# Designing a minibinder against the Prp protease

A protein surface made of β-strands poses an awkward chemical problem. Its side chains stand in rows, and at this site charged, polar and aromatic residues are closely mixed. A binder has to cover nonpolar surface while leaving each charge either a partner or access to water.

The target is the ribosomal processing cysteine protease Prp from Bacillota, and the binder is a helical miniprotein of 90 residues. All structures and effects here come from a prediction model, and real binding may differ.

Target sequence: MIDIKVERRRKEFVITITGHAQYAEPGKDIVCSAISALFENLIQSIEELTGACIYHDQTEGWHQIYGNHAEDDAILLVESFRLGCMSIASAYPDHVQCAYMKKG

Starting binder: MKEEEALKLLNKMSEKDLGMLVLFVARQLVTEHGVNMTEPTEDTDLFDALVDAVGANDKEAIAKALSNIGDRFGEDLMEKIGAFMKKAAQ

In silico complex, binder last:
């Protein structure tokens, strides 16, 4: 199972992705590939399209983002990422779950 | 590490260093202590306090949050945090 937590504050966000979808073998897992594509697109979009600062750590089964100085444009991209993740979780509920928390 | 020592190191750390500290602590909690970041617990409340303190750039609150994390998870974690902070403060 992939576990996704999107935690948002006023100008900060923390995104944590842990685990594996276990939908198919490595290299053939379309669920893992879909989440990975959304994750990489978010990082690149925030870096190229906004003034927010983003820090991330990635290893097998562990992906995390901390962002700050996030204005409305970066926050919109985070919300878009969350909607994509929720859509995948709805389509593959045995393989992906997504939680959203707005603090402050 | 004592809160006073942590404050001295934090005063030498950039905002980037503090962001990387958040990621370092999160990784230690998950990989070494089995904390599940997707489930709200007392353990994730401790991590959330650190995130809140960093976001506020409140170094006294950061030092307190780190002290509370060390009290919960043990001296070995605090030594690793201290080593990270000392390297960042160089």
């Amino acid at each position: 199972m992939i576990d996704i937590k999107v935690e948002r504050r006023r100008k900060e966000f923390v995104i944590t992705i842990t685990g594996h979808a276990q939908y198919a073998e490595p290299g053939k897992d379309i669920v893992c590939s879909a989440i990975s594509a959304l994750f990489e697109n978010l990082i690149q979009s925030i870096e190229e399209l906004t003034g927010a600062c983003i820090y991330h750590d990635q290893t097998e089964g562990w992906h995390q983002i901390y962002g700050n100085h996030a204005e409305d444009d970066a926050i919109l991209l985070v919300e878009s990422f969350r909607l994509g993740c929720m859509s995948i979780a709805s389509a593959y509920p045995d393989h992906v779950q997504c939680a959203y928390m707005k603090k402050g | 590490m004592k809160e006073e020592e942590a404050l001295k190191l934090l005063n030498k750390m950039s905002e980037k260093d503090l962001g990387m500290l958040v990621l370092f602590v999160a990784r230690q909690l998950v990989t070494e202590h089995g904390v599940n970041m997707t489930e709200p617990t007392e353990d994730t409340d401790l991590f959330d306090a650190l995130v809140d303190a960093v976001g506020a750039n409140d170094k006294e609150a950061i030092a307190k949050a780190l002290s509370n994390i060390g009290d919960r998870f043990g001296e070995d974690l605090m030594e690793k945090i201290g080593a990270f902070m000392k390297k960042a403060a160089q």

Each variant is made from the working design, the best so far, and compared with it. That is initially the starting binder, which the model cannot place on Prp with confidence.

## The face of binder helix 2

K16L+G19M reduces predicted binding. Both mutations add nonpolar surface to helix 2, but the placement stays uncertain, so contacts cannot explain the decline.

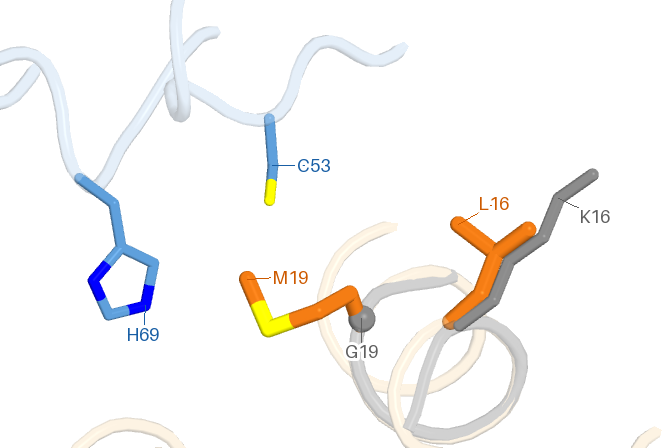
K16L+G19M near target C53 and H69, with the old binder laid onto the new pose; in close-ups, old side chains are gray, new ones orange and target residues blue. Here and below, any dashes link polar atoms that lie close in one sampled model; the text follows the consensus of the predictions, so the two can differ.

With L23Q, the predicted effect is negative. An amide replaces a hydrophobic side chain on the same helix, and there is still no reliable pose to interpret.

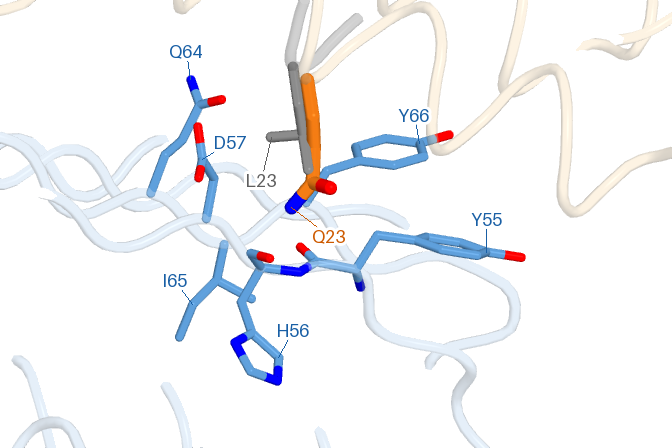
L23Q with target Y55, H56, D57 and Q64 to Y66.

A26F lowers predicted binding too. Growing this methyl group into an aromatic ring does not settle the binder on the target.

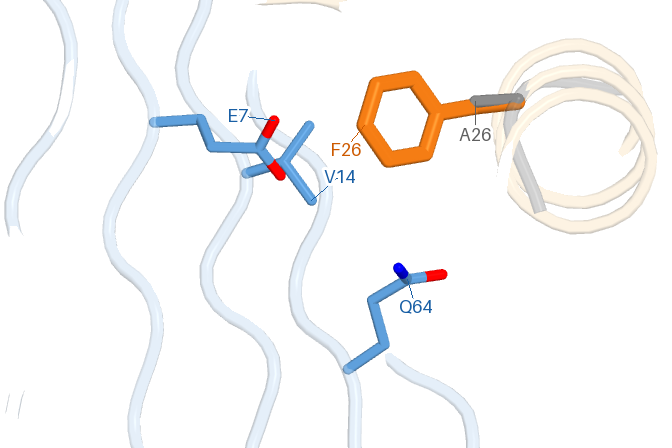
A26F near target E7, V14 and Q64, with the old binder laid onto the new pose.

G19M+L23F also has a negative predicted effect. Both side chains become larger, the complex remains ill defined, and their separate contributions are unknown.

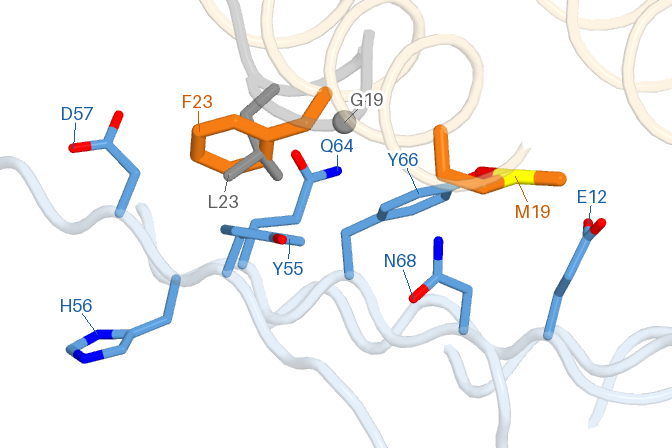
G19M+L23F with target residues including Y55, D57, Q64 and Y66.

M20Q improves predicted binding greatly and becomes the working design. The model now places the binder confidently, although its Q20 only grazes target Y55. So light a contact does not explain the gain. Perhaps an amide suits a partly exposed position better than methionine does.

In this pose, binder L23 lies against target Y55, H56, D57 and Q64, with binder R27 reaching target D57 and W62. Helix 3 offers D48 and D52 to target R9.

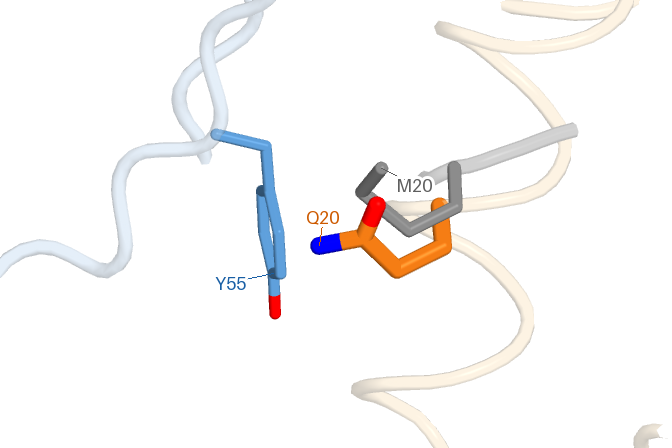
M20Q beside target Y55.

## Where helices 2 and 3 meet the strands

G55L sharply reduces predicted binding. Binder G55, on helix 3, sits just within reach of target E12 and Y66, and with leucine the pose is no longer dependable. Glycine lets a helix approach a surface closely, and there is probably too little room for a branched side chain.

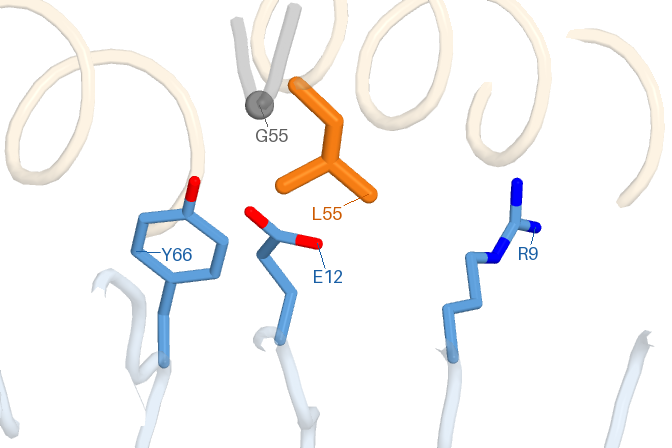
G55L with target R9, E12 and Y66.

The predicted effect of R27L is strongly negative. Binder R27 forms a salt bridge with target D57 while resting against the indole of W62, a combination suited to arginine's long chain and flat, charged tip. Leucine could offer packing but cannot pair with the carboxylate, which may be why the placement becomes uncertain.

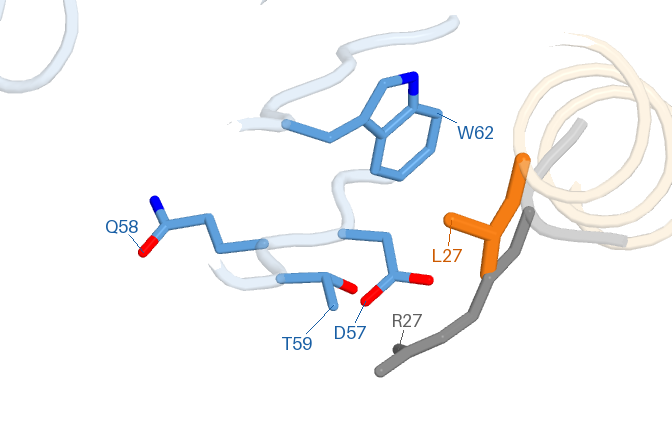
R27L with target D57, Q58, T59 and W62.

R27Y+D52E likewise reduces predicted binding by a large margin. The original residues form salt bridges with target D57 and R9, respectively, and the variant has no well-defined pose. Glutamate retains the charge at binder position 52, so losing the arginine is the likelier cause, though the pair does not isolate it.

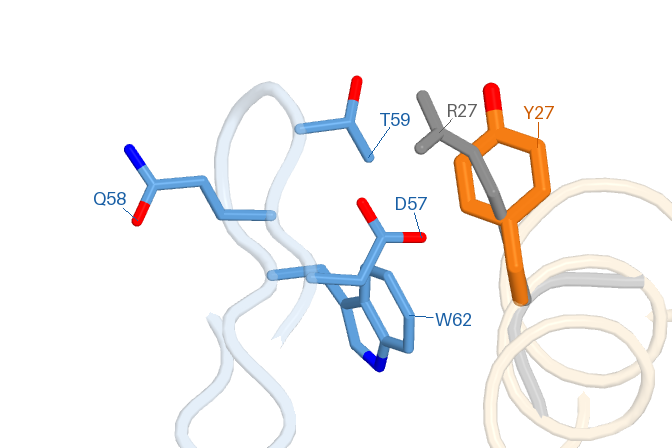
R27Y with target D57, T59 and W62, the variant laid onto the earlier design's pose.

With R27V, predicted binding falls steeply and the model again cannot place the binder. Valine has neither the charge for target D57 nor arginine's reach across W62, and it is also a poor helix former.

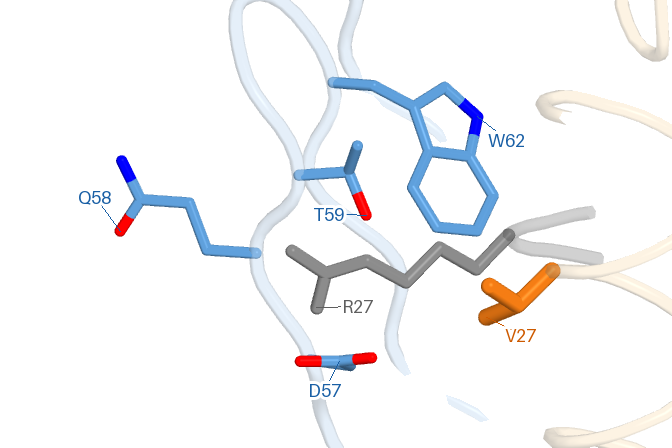
R27V with target D57, Q58, T59 and W62.

L23F+D48S has a large negative predicted effect, and the pose dissolves. Phenylalanine may be too bulky where binder L23 fits between target Y55 and Q64. Meanwhile, serine gives up the salt bridges from binder D48 to target R9 and K103. Either mutation could be responsible.

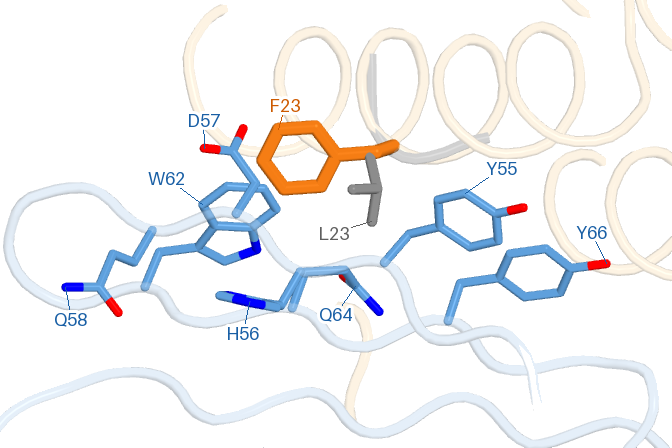
L23F with target Y55 to Q58, W62, Q64 and Y66, the variant laid onto the earlier design's pose.

## The target hairpin and the W62 patch

D48W improves predicted binding and is carried forward. Binder D48 has its salt bridges to target R9 and K103, but also sits close to the like charge of E7. Tryptophan instead hydrogen-bonds to E7 and spreads over the hairpin formed by target E7 to R9 and E12 to V14. Broad packing and relief of the repulsion apparently outweigh the lost ion pairs. Even charged side chains have nonpolar stems on which a ring can lie.

The whole pose shifts as well. Binder L23 reaches target Y66, binder R27 gains a hydrogen bond to target T59, and binder T31 meets target W62. In exchange, binder E15 and A26 lose their hold on target H69 and Q64, respectively. Some of the gain may therefore arise far from the tryptophan.

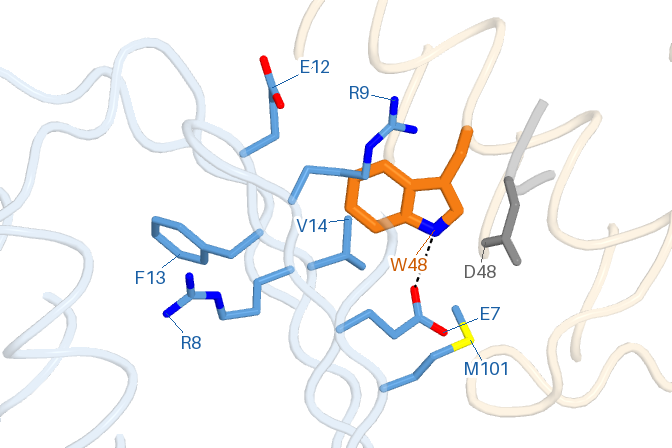
D48W with target E7 to R9, E12 to V14 and M101.

V30I+N68K has a positive predicted effect, and both mutations join the working design. Binder I30 rests on target W62 as valine did, perhaps covering it better with its extra carbon. Binder position 68, on helix 4, makes no lasting target contact with either residue. Elsewhere, binder Q20 gains a hydrogen bond to the backbone of target H56. The contacts point toward the isoleucine, but neither mutation is tested alone.

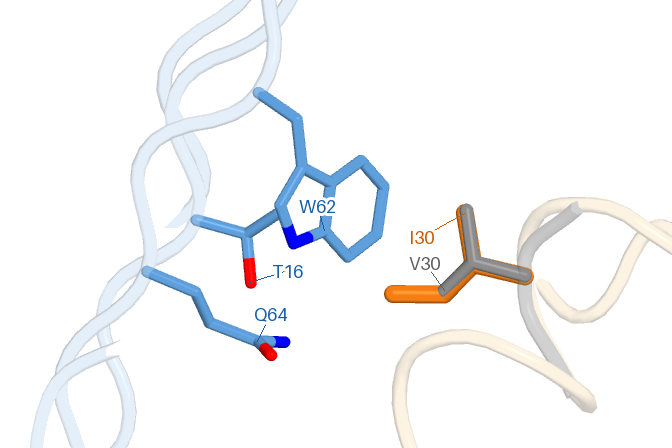
V30I with target T16, W62 and Q64.

## Around target Y55 and D57

For E15Q+L23K, predicted binding is greatly reduced and no trustworthy pose remains. Binder E15 only brushes target Y55, whereas binder L23 is by now nestled against target Y55 to D57 and Q64 to Y66. Burying a lysine charge there seems the more probable cause, despite the acidic D57 nearby. Every variant that replaces this leucine fares worse in prediction, although only L23Q changes it alone.

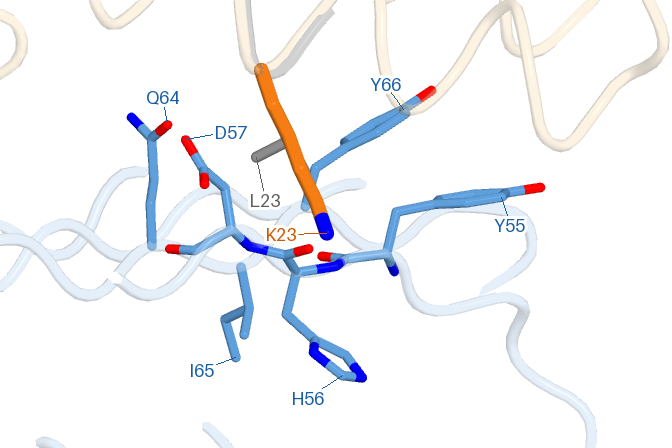
L23K with target Y55 to D57 and Q64 to Y66, the variant laid onto the earlier design's pose.

R27Q causes a large drop in predicted binding. Here the pose survives, which makes the comparison informative. Glutamine still lies on target W62, but the salt bridge to D57 and the hydrogen bond to T59 are gone. Binder Q20 also loses its bond to target H56, and binder L23 its contact with target D57. Together with the leucine, valine and tyrosine variants, this suggests that packing is insufficient and the position needs arginine's charged tip.

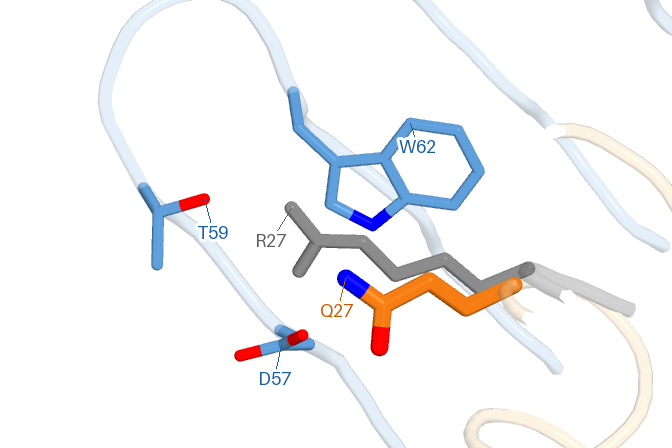
R27Q with target D57, T59 and W62.

## Binder helix 3 and the rim of the interface

F47L reduces predicted binding. Binder F47 leans on target V14, while the smaller leucine holds no consistent contact. Its neighbour W48 loses the hydrogen bond to target E7 and the packing on E12, and binder Q20 lets go of target H56. A new contact between binder T38 and target E7 does not compensate. The phenyl ring may both cover the valine and help position the tryptophan.

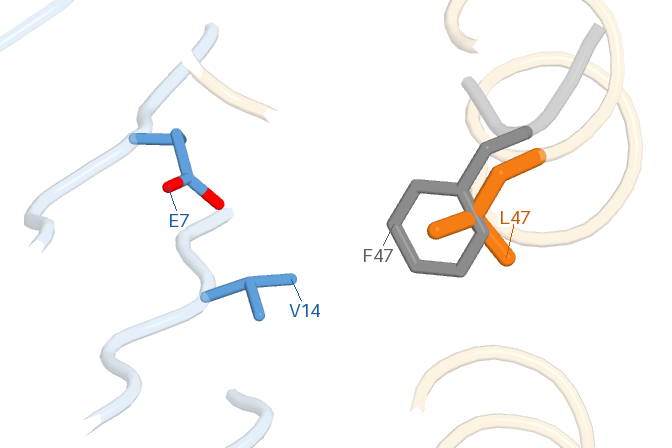
F47L with target E7 and V14.

With K16E+D52Y, predicted binding is improved, and this becomes the working design. Binder E16 packs against target Y55, which lysine hardly reached. Binder D52, like D48 earlier, has a salt bridge to target R9 but an acidic neighbour, here target E12. Tyrosine removes that conflict and lies along target R9 and R10, a plausible fit since aromatic rings associate well with arginine. Binder D45 now pairs with target R9, while binder W48 loses a contact with target K103. Both mutated positions gain packing, so the credit cannot be assigned to one.

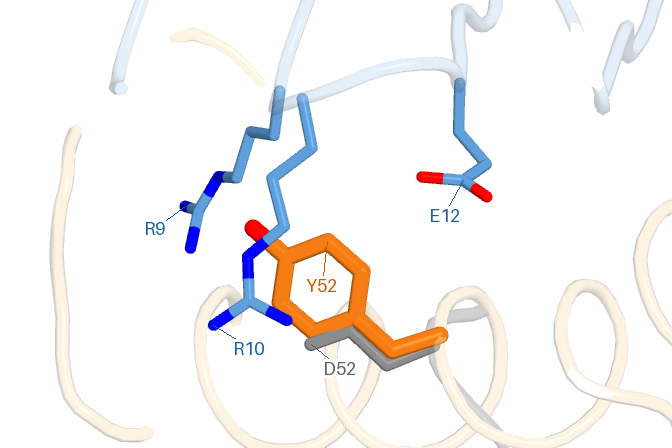
D52Y with target R9, R10 and E12.

T38E leaves predicted binding essentially unchanged and is not kept. Binder T38, in a loop, touches target K5, A99 and M101. Glutamate adds a salt bridge to K5, but drops the A99 contact and approaches the like charge of target E7. Binder D45 also loses its salt bridge to target K103. The gains and losses appear to cancel.

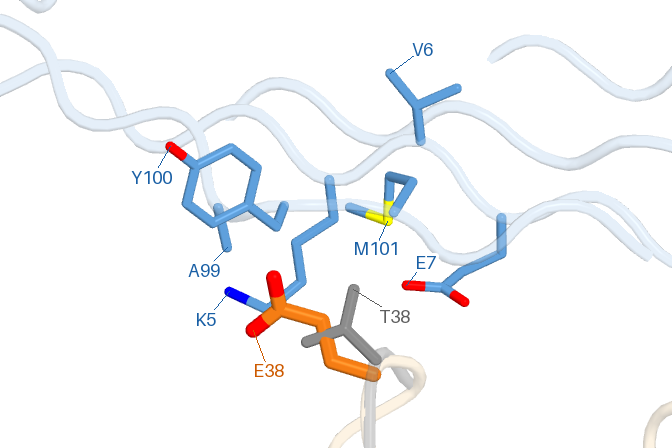
T38E with target K5 to E7 and A99 to M101.

## The complex as a whole

The best design carries K16E+M20Q+V30I+D48W+D52Y+N68K. Its interface is modelled with confidence, and its predicted binding is greatly improved over the start.

Final binder: MKEEEALKLLNKMSEEDLGQLVLFVARQLITEHGVNMTEPTEDTDLFWALVYAVGANDKEAIAKALSKIGDRFGEDLMEKIGAFMKKAAQ

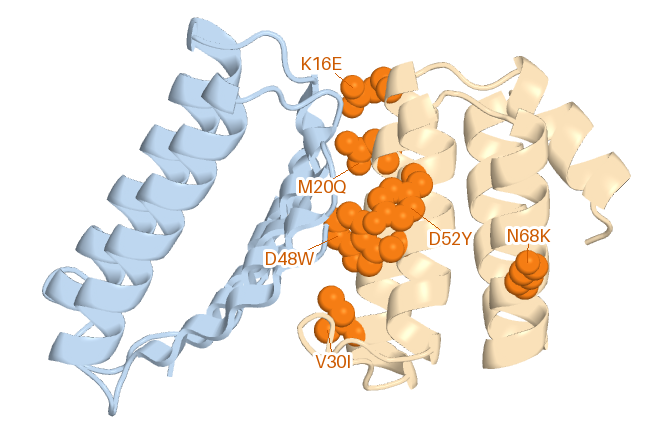
The final complex, with the target pale blue, the binder pale orange and side chains that differ from the start as orange spheres.

## What Prp asks of a binder

On binder helix 2, the predictions favor arginine at 27, pairing with target D57, hydrogen-bonding to T59 and lying on W62. They favor leucine at 23, between the target's Y55 and Y66, and glutamine over methionine at 20, where the amide can reach the backbone of target H56. Binder I30 and T31 complete the cover of target W62, and binder E16 rests on target Y55, though the evidence for these individually is weaker.

On helix 3, the model prefers aromatic rings facing the target hairpin: phenylalanine at 47 on V14, tryptophan at 48 across both strands and, less certainly, tyrosine at 52 along R9 and R10. Binder D45 supplies the countercharge for target R9 and K103. Glycine is favored over leucine at binder position 55, whose backbone hydrogen-bonds to target H69 in the final model.

The predictions argue against an uncharged residue at binder position 27, a polar or bulkier one at 23, a smaller one at 47 and a large one at 55. They also counsel care with acidic side chains near target E7 and E12, where a salt bridge to a basic residue can bring repulsion from its neighbour.